Redesigning a nanobody against a rice small heat shock protein

The target is the sHSP domain of the 23.2 kDa heat shock protein from Oryza sativa subsp. japonica: DVAMLSMARVDWRETGDAHEVVVDVPGMRKEDLRVEVEDNRVLRISGERRREETTEQKGGGDHWHREERSYGRFWRQLRLPDNADLDSIAASLDNGVLTVRFRKLAPDQIKGPRVVGIASA

The starting nanobody is: QVQLVETGGGLVQPGGSLRLSCTASGFTISDYYMRWVRQAPGKGLEWLSGIRGDIVILTYADSVKGRFTISRDNAKNTLYLQMNSLQPDDTAVYFCAASEAPPIDGDGSGGDPPYWGQGTQVTVSS

Structure prediction before any mutation:
Amino acid sequence: DVAMLSMARVDWRETGDAHEVVVDVPGMRKEDLRVEVEDNRVLRISGERRREETTEQKGGGDHWHREERSYGRFWRQLRLPDNADLDSIAASLDNGVLTVRFRKLAPDQIKGPRVVGIASA
Amino acid sequence: QVQLVETGGGLVQPGGSLRLSCTASGFTISDYYMRWVRQAPGKGLEWLSGIRGDIVILTYADSVKGRFTISRDNAKNTLYLQMNSLQPDDTAVYFCAASEAPPIDGDGSGGDPPYWGQGTQVTVSS
Repeated sequence: DVAMLSMARVDWRETGDAHEVVVDVPGMRKEDLRVEVEDNRVLRISGERRREETTEQKGGGDHWHREERSYGRFWRQLRLPDNADLDSIAASLDNGVLTVRFRKLAPDQIKGPRVVGIASA
Repeated sequence: QVQLVETGGGLVQPGGSLRLSCTASGFTISDYYMRWVRQAPGKGLEWLSGIRGDIVILTYADSVKGRFTISRDNAKNTLYLQMNSLQPDDTAVYFCAASEAPPIDGDGSGGDPPYWGQGTQVTVSS
């Protein structure tokens, strides 16, 4: 078996208040997908299409004339702009299209490392 | 009633690994922003990693990228932190925390996580 690793192709657009990154992920479900933010500056989108379990079935009698569907892991990294609001990152999946959206910070909101206060329980 | 219980801390040698668990009750963790935070002796709180959303969105602080992995098991309602390549400066009390839907300002300061575990001690020592 040969697992495939591929770099996903994305469309990235900026609107007045947000960024949207759009990736075609045909046939994949939510649990097959992962969105990671590394170093607070790198967005990684990844997914895995699992190989079907039965190339050969015990007692089944199936014969494959051709087995060419893709499987394995894909990924893409994008460097986030300095104005990305990392806490607003959201993802949705619709008809095999993954959309990752995040808002823009106003210029006076662009800061150094975040410090988050902890409320007492 | 929300409750978070951390387990899995302990003493480990440098370069070692630990897996922390945080079991939640009173809410469904997949509906919440779940986070790991640590506090080293005499230091402030350091946000490490978070996980949220049906399509999993993961965040990691620079200090732990590549070494720590956040995950969750929704069937067990449990959050995990796999910690690899541990070094002495990873010594801290580790907490899990939960907050409801993302706050408007995005940093949590105005609607800080109302739910915290009691913490679990991790000590990395030769």

The site includes two target strands, L33 to E38 and A90 to L93, which the nanobody's CDR2 loop meets. Numbering is sequential along each chain, and residues are the binder's unless assigned to the target. All structures and outcomes are computed, and none has been tested experimentally. Each round modifies the baseline, the best design so far, and replacements carry forward only where stated.

Round 1. In CDR2, L58 lies against target R34 and E36 and forms backbone hydrogen bonds with target V35 and V37. In CDR3, I104 has no lasting contact. What do L58I and I104F do?

Prediction: The pair is expected to strengthen binding and enters the baseline. The pose shifts, I58 keeps both backbone bonds, and V56 takes over contact with target R34. F104 grazes target R103, and framework W47 meets target R114. Isoleucine's preference for strands may help, though neither replacement is tested alone.

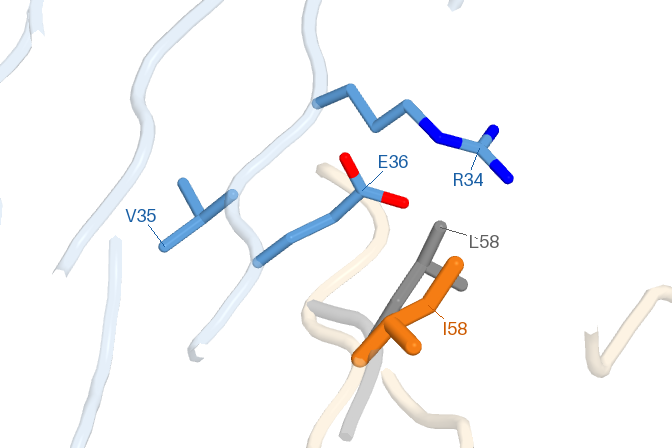
L58I beside target R34, V35 and E36, with the old side chain gray, the new one orange and target residues blue. These views use one predicted model apiece and draw its polar contacts as dashes; the text counts only contacts that most of the models share.

Round 2. In CDR3, P103 has no stable contact and P114 only brushes target A119. How do P103R and P114K fare?

Prediction: The design is more likely to bind, by the model, and both are kept. Neither new residue holds the target, so contacts do not explain the gain. Removing prolines may let the loop settle differently.

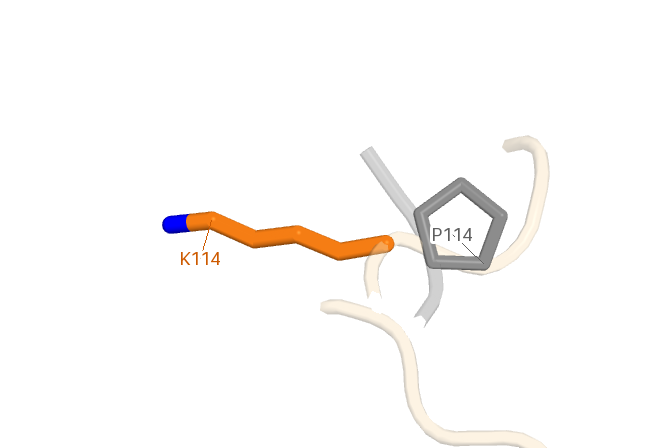
P114K, with no target residue near enough to draw.

Round 3. V56 pairs its backbone with target V35, and I58 with target V35 and V37. What follows from V56I and I58G?

Prediction: Binding is predicted to weaken greatly. The nanobody takes a different pose, with neither position engaged. Flexible glycine may destabilize the paired strand, or the larger residue at 56 may fit poorly.

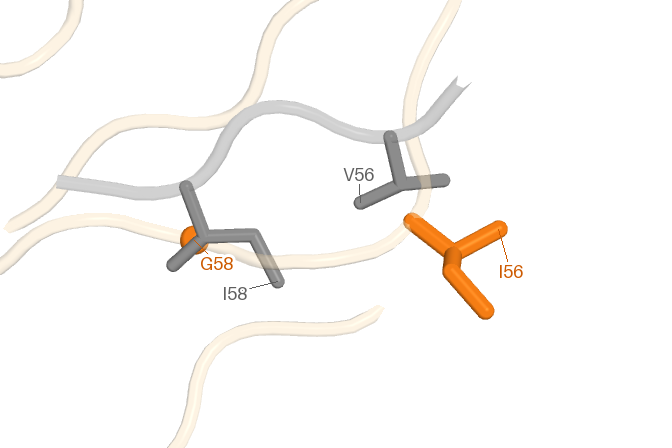
I58G and V56I, with no target residue within drawing range.

Round 4. Next to V56 and its bond to target V35, I57 nestles against target V35, I89 and A90. What about V56F with I57L?

Prediction: The model makes binding far less likely and finds no reliable pose. Both positions remain hydrophobic, which suggests that size or branching matters here.

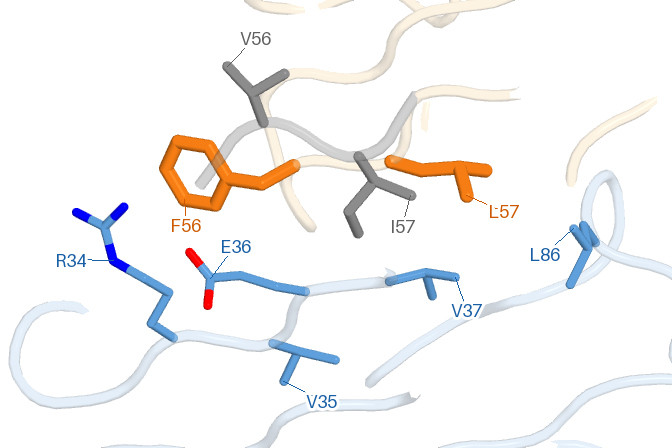
I57L and V56F with target R34 to V37 and L86.

Round 5. F104 now rests on target A18, R101, F102 and R103, its backbone bonding to the last. S109 skims target D87, while binder R103 has no steady partner. How do R103Y, F104Y and S109Y perform?

Prediction: They are predicted to impair binding severely, leaving the pose uncertain. Three tyrosines may crowd the loop, or the site around F104 may not accept a hydroxyl.

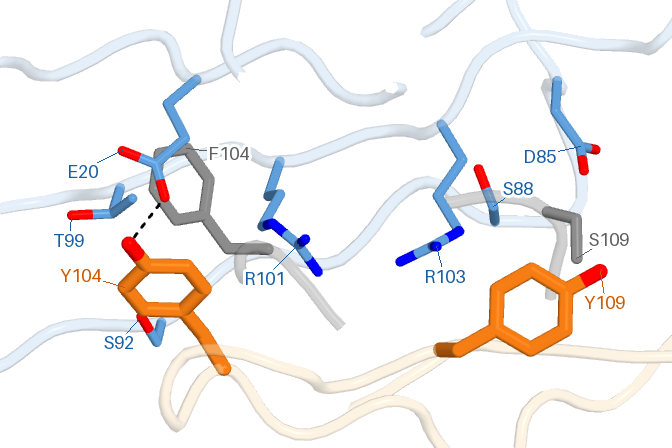
F104Y and S109Y amid target residues including D85, S88, R101 and R103.

Round 6. R52 hydrogen-bonds to the backbone of target I89, I58 pairs with the target strand, and G108 lightly touches target D85, D87 and S88. What comes of R52Q, I58A and G108Y?

Prediction: Modelled binding is essentially unchanged. Q52 and A58 preserve the hydrogen bonds, and Y108 brushes target R103. Position 58 seems to work mainly through its backbone, although new contacts elsewhere could mask a cost.

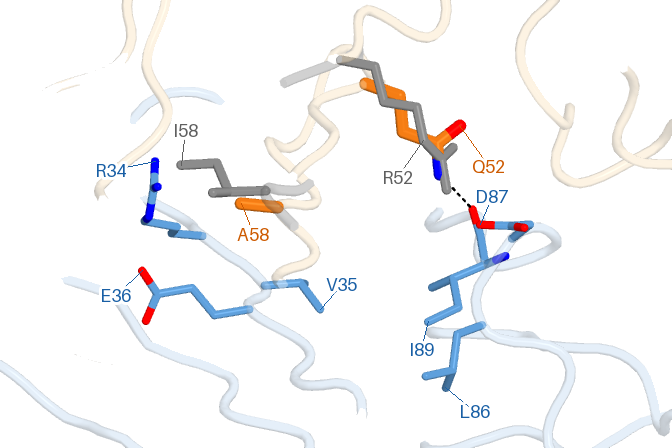
I58A and R52Q with target R34 to E36, L86, D87 and I89.

Round 7. D107 lacks a regular partner, and G108 skirts target D85, D87 and S88. Do D107H and G108I change anything?

Prediction: The design is probably less likely to bind, by the model. H107 stays unengaged and I108 leans on target S88 and R103, but I55 loses target L33, and framework K65 loses its salt bridge to target E38. Those losses may outweigh the added packing.

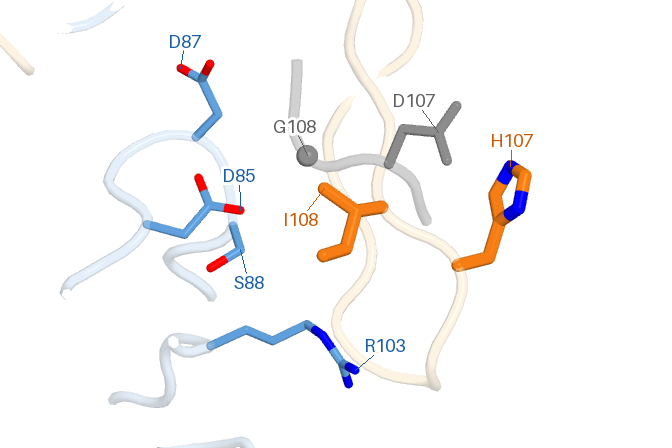
G108I and D107H near target D85, D87, S88 and R103.

Round 8. I58 bonds to target V35 and V37, P102 grazes target D87, and F104 lies against target A18 and R101 to R103. What happens with I58N, P102F and F104Y?

Prediction: Computed binding weakens sharply. N58 keeps its pairing and adds a hydrogen bond to target E36, but neither aromatic residue holds the target. The pose shifts, and Y60 loses its backbone bond to target V37. One new polar contact apparently cannot offset that and the lost F104 packing.

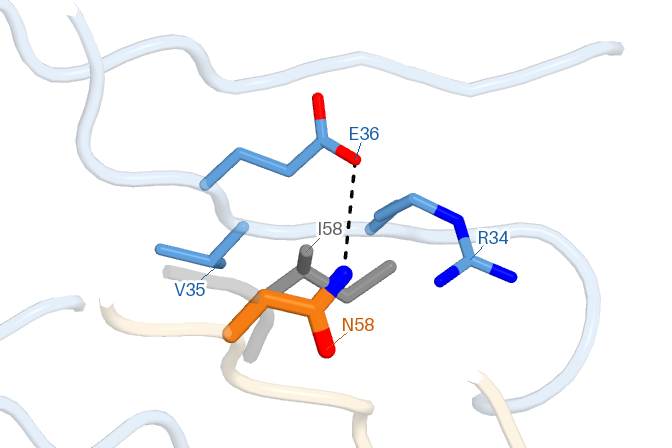
I58N alongside target R34, V35 and E36.

Round 9. I57 sits against target V35, I89 and A90, G108 has only glancing contacts, and R103 has none that persist. What is the effect of I57W, R103Y and G108H?

Prediction: This design is much less likely to bind, by the model. No dependable pose emerges. Tryptophan may be too large for the space between the target strands, though the other replacements could contribute.

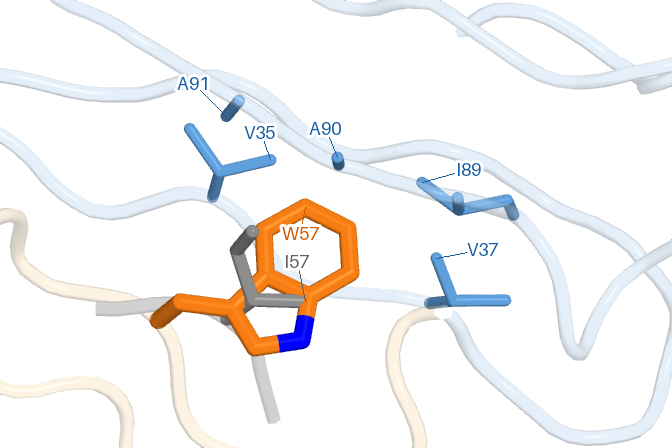
I57W among target V35, V37, I89, A90 and A91.

Round 10. V56 and I58 both pair with the target strand at V35. How does the design respond to V56N and I58K?

Prediction: The pair is predicted to weaken binding substantially. N56 loses its backbone bond, while K58 keeps its own but brings positive charge near target R34. I55 also leaves target L33, L93 and L98. Repulsion and asparagine's low strand preference are both plausible causes.

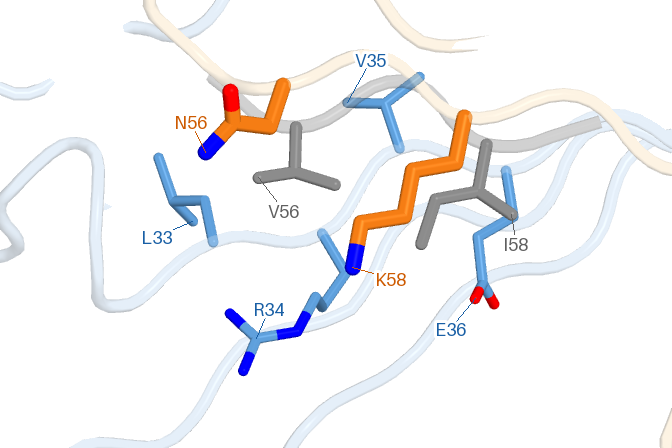
I58K and V56N facing target L33 to E36.

Round 11. R52 bonds to the backbone of target I89, whereas S30 in CDR1 and G110 in CDR3 make no sustained contact. Where do S30G, R52F and G110A lead?

Prediction: They are predicted to improve binding, and all join the baseline. G30 remains unengaged, F52 only brushes target I89, and I55 loses target L33. However, A110 forms a backbone bond with target D87, which S109 now presses against. Alanine may steady CDR3 there, but its share of the gain is unknown.

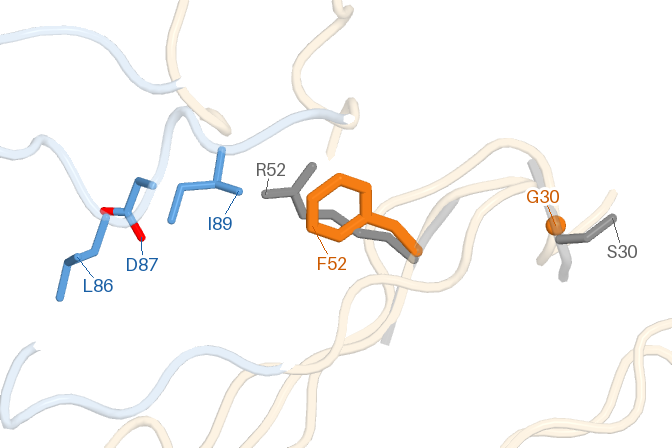
R52F and S30G, shown with target L86, D87 and I89.

Round 12. I55 tucks among target K30, A91, S92, L93 and L98, and P102 rests on target S88. What do I55D and P102L bring?

Prediction: Binding becomes far less likely in the model, with no trustworthy pose. Burying aspartate beside leucines is probably costly, and losing the proline may also reshape CDR3.

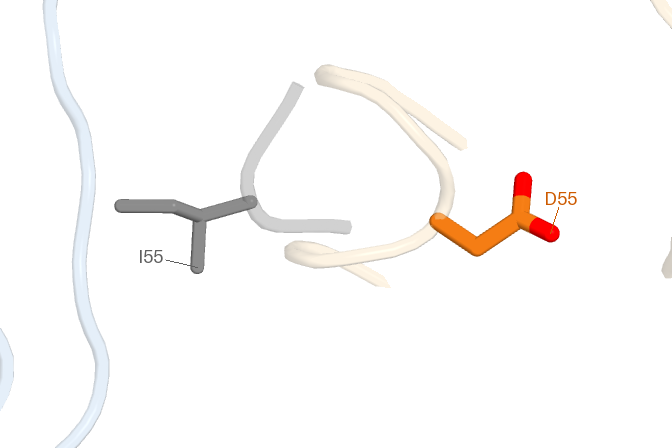
I55D, with no target residue close enough to show.

Round 13. F52 skims target I89 and T59 skims target V37, while V56 lies against target R34 and bonds to target V35. How do F52Y, V56W and T59F turn out?

Prediction: They are expected to impair binding heavily, and the nanobody cannot be placed reliably. Bulky rings at 56 and 59 may keep the strands from pairing.

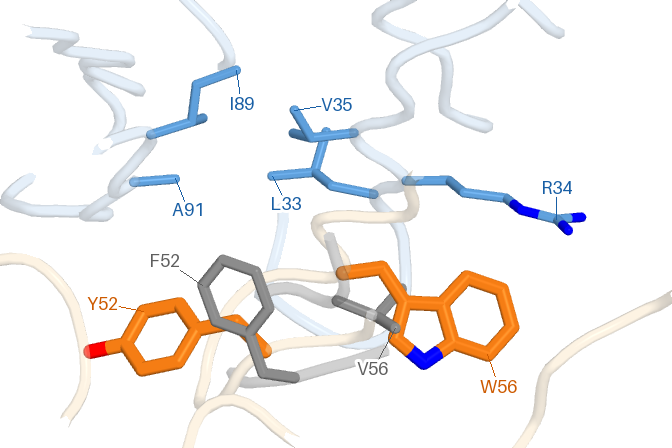
V56W and F52Y with target L33 to V35, I89 and A91.

Round 14. I55 occupies its hydrophobic patch, and D105 has no stable contact. F104 now covers target A90 to S92, T99 and R101, its backbone bonding to the last. What results from I55Q, F104R and D105E?

Prediction: Modelled binding is much weaker, and the pose is unresolved. Two hydrophobic contacts become polar at once, and R104 might also repel target R101.

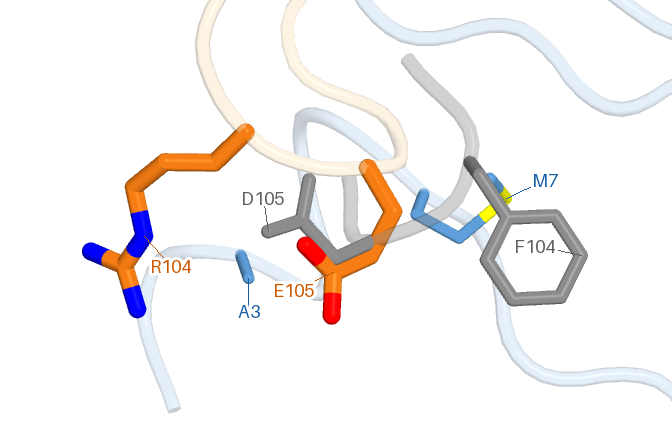
F104R and D105E with target A3 and M7.

Round 15. S109 hydrogen-bonds to target D85 and lies against target D87 and S88. I58 pairs with the target strand, and D105 is unengaged. What of I58S, D105Y and S109R?

Prediction: Binding is predicted to weaken slightly. S58 keeps the pairing, Y105 finds no partner, and R109 merely grazes target D87. The pose shifts, parting W47 from target R114 and K65 from its salt bridge. New packing by I57 and F104 may soften the loss.

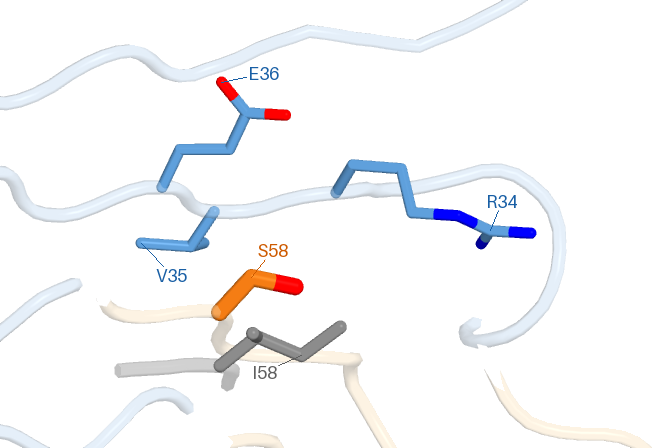
I58S next to target R34, V35 and E36.

Round 16. I58 bonds to target V35 and V37, and R103 now lightly touches target A90 and R101. How do I58T and R103P compare with the baseline?

Prediction: By the model, the design is far less likely to bind. T58 retains both bonds, but P103 has no lasting contact. The pose shifts, separating W47 from target R114 and D62 from target N40. Restoring a proline removed in round 2 may constrain CDR3, though threonine could share the blame.

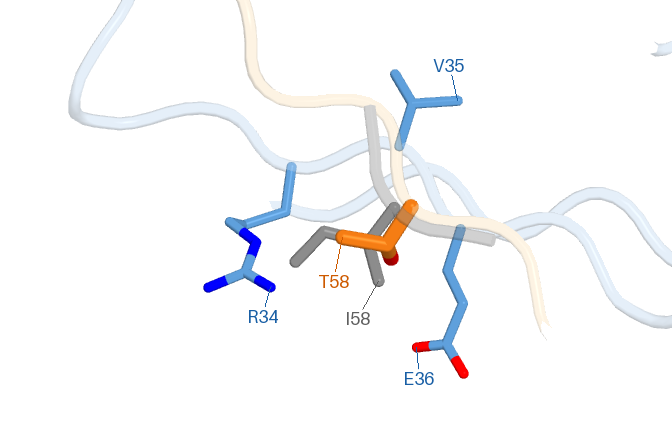
I58T beside target R34, V35 and E36.

The best design comes from round 11 and carries S30G, R52F, L58I, P103R, I104F, G110A and P114K. It has a confident modelled interface and is predicted to be far more likely to bind than the start: QVQLVETGGGLVQPGGSLRLSCTASGFTIGDYYMRWVRQAPGKGLEWLSGIFGDIVIITYADSVKGRFTISRDNAKNTLYLQMNSLQPDDTAVYFCAASEAPRFDGDGSAGDPKYWGQGTQVTVSS

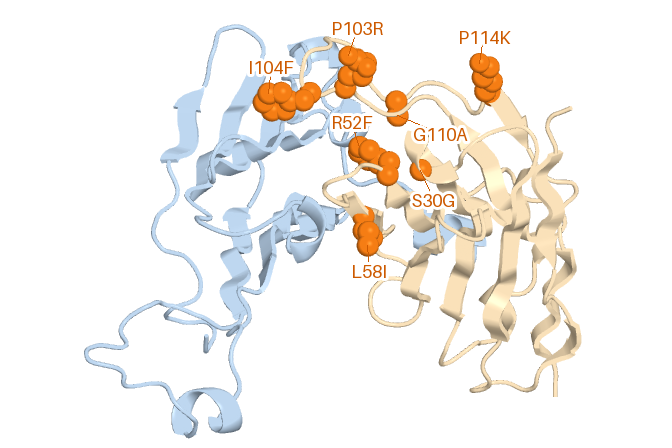
The final complex, with the target pale blue, the binder pale orange and side chains that differ from the start as orange spheres.

The predictions favor a binder that pairs its backbone, at 56, 58 and 60, with target V35, V37 and D39. They favor valine at 56 and isoleucines at 55 and 57 against the hydrophobic surface around target V35, I89, L93 and L98. Position 58 appears to accept alanine as well as isoleucine. Around this core, D54 and K65 form salt bridges with target K30 and E38, and W47 meets target R114.

In CDR3, the favored arrangement puts phenylalanine at 104 near target A90 and R101, and small residues at 109 and 110 beside target D87. Because replacements always come in groups, the warnings are inferences: avoid polar residues at 55, aromatic bulk at 56 or 57, glycine or positive charge at 58, proline at 103, and tyrosine or arginine at 104.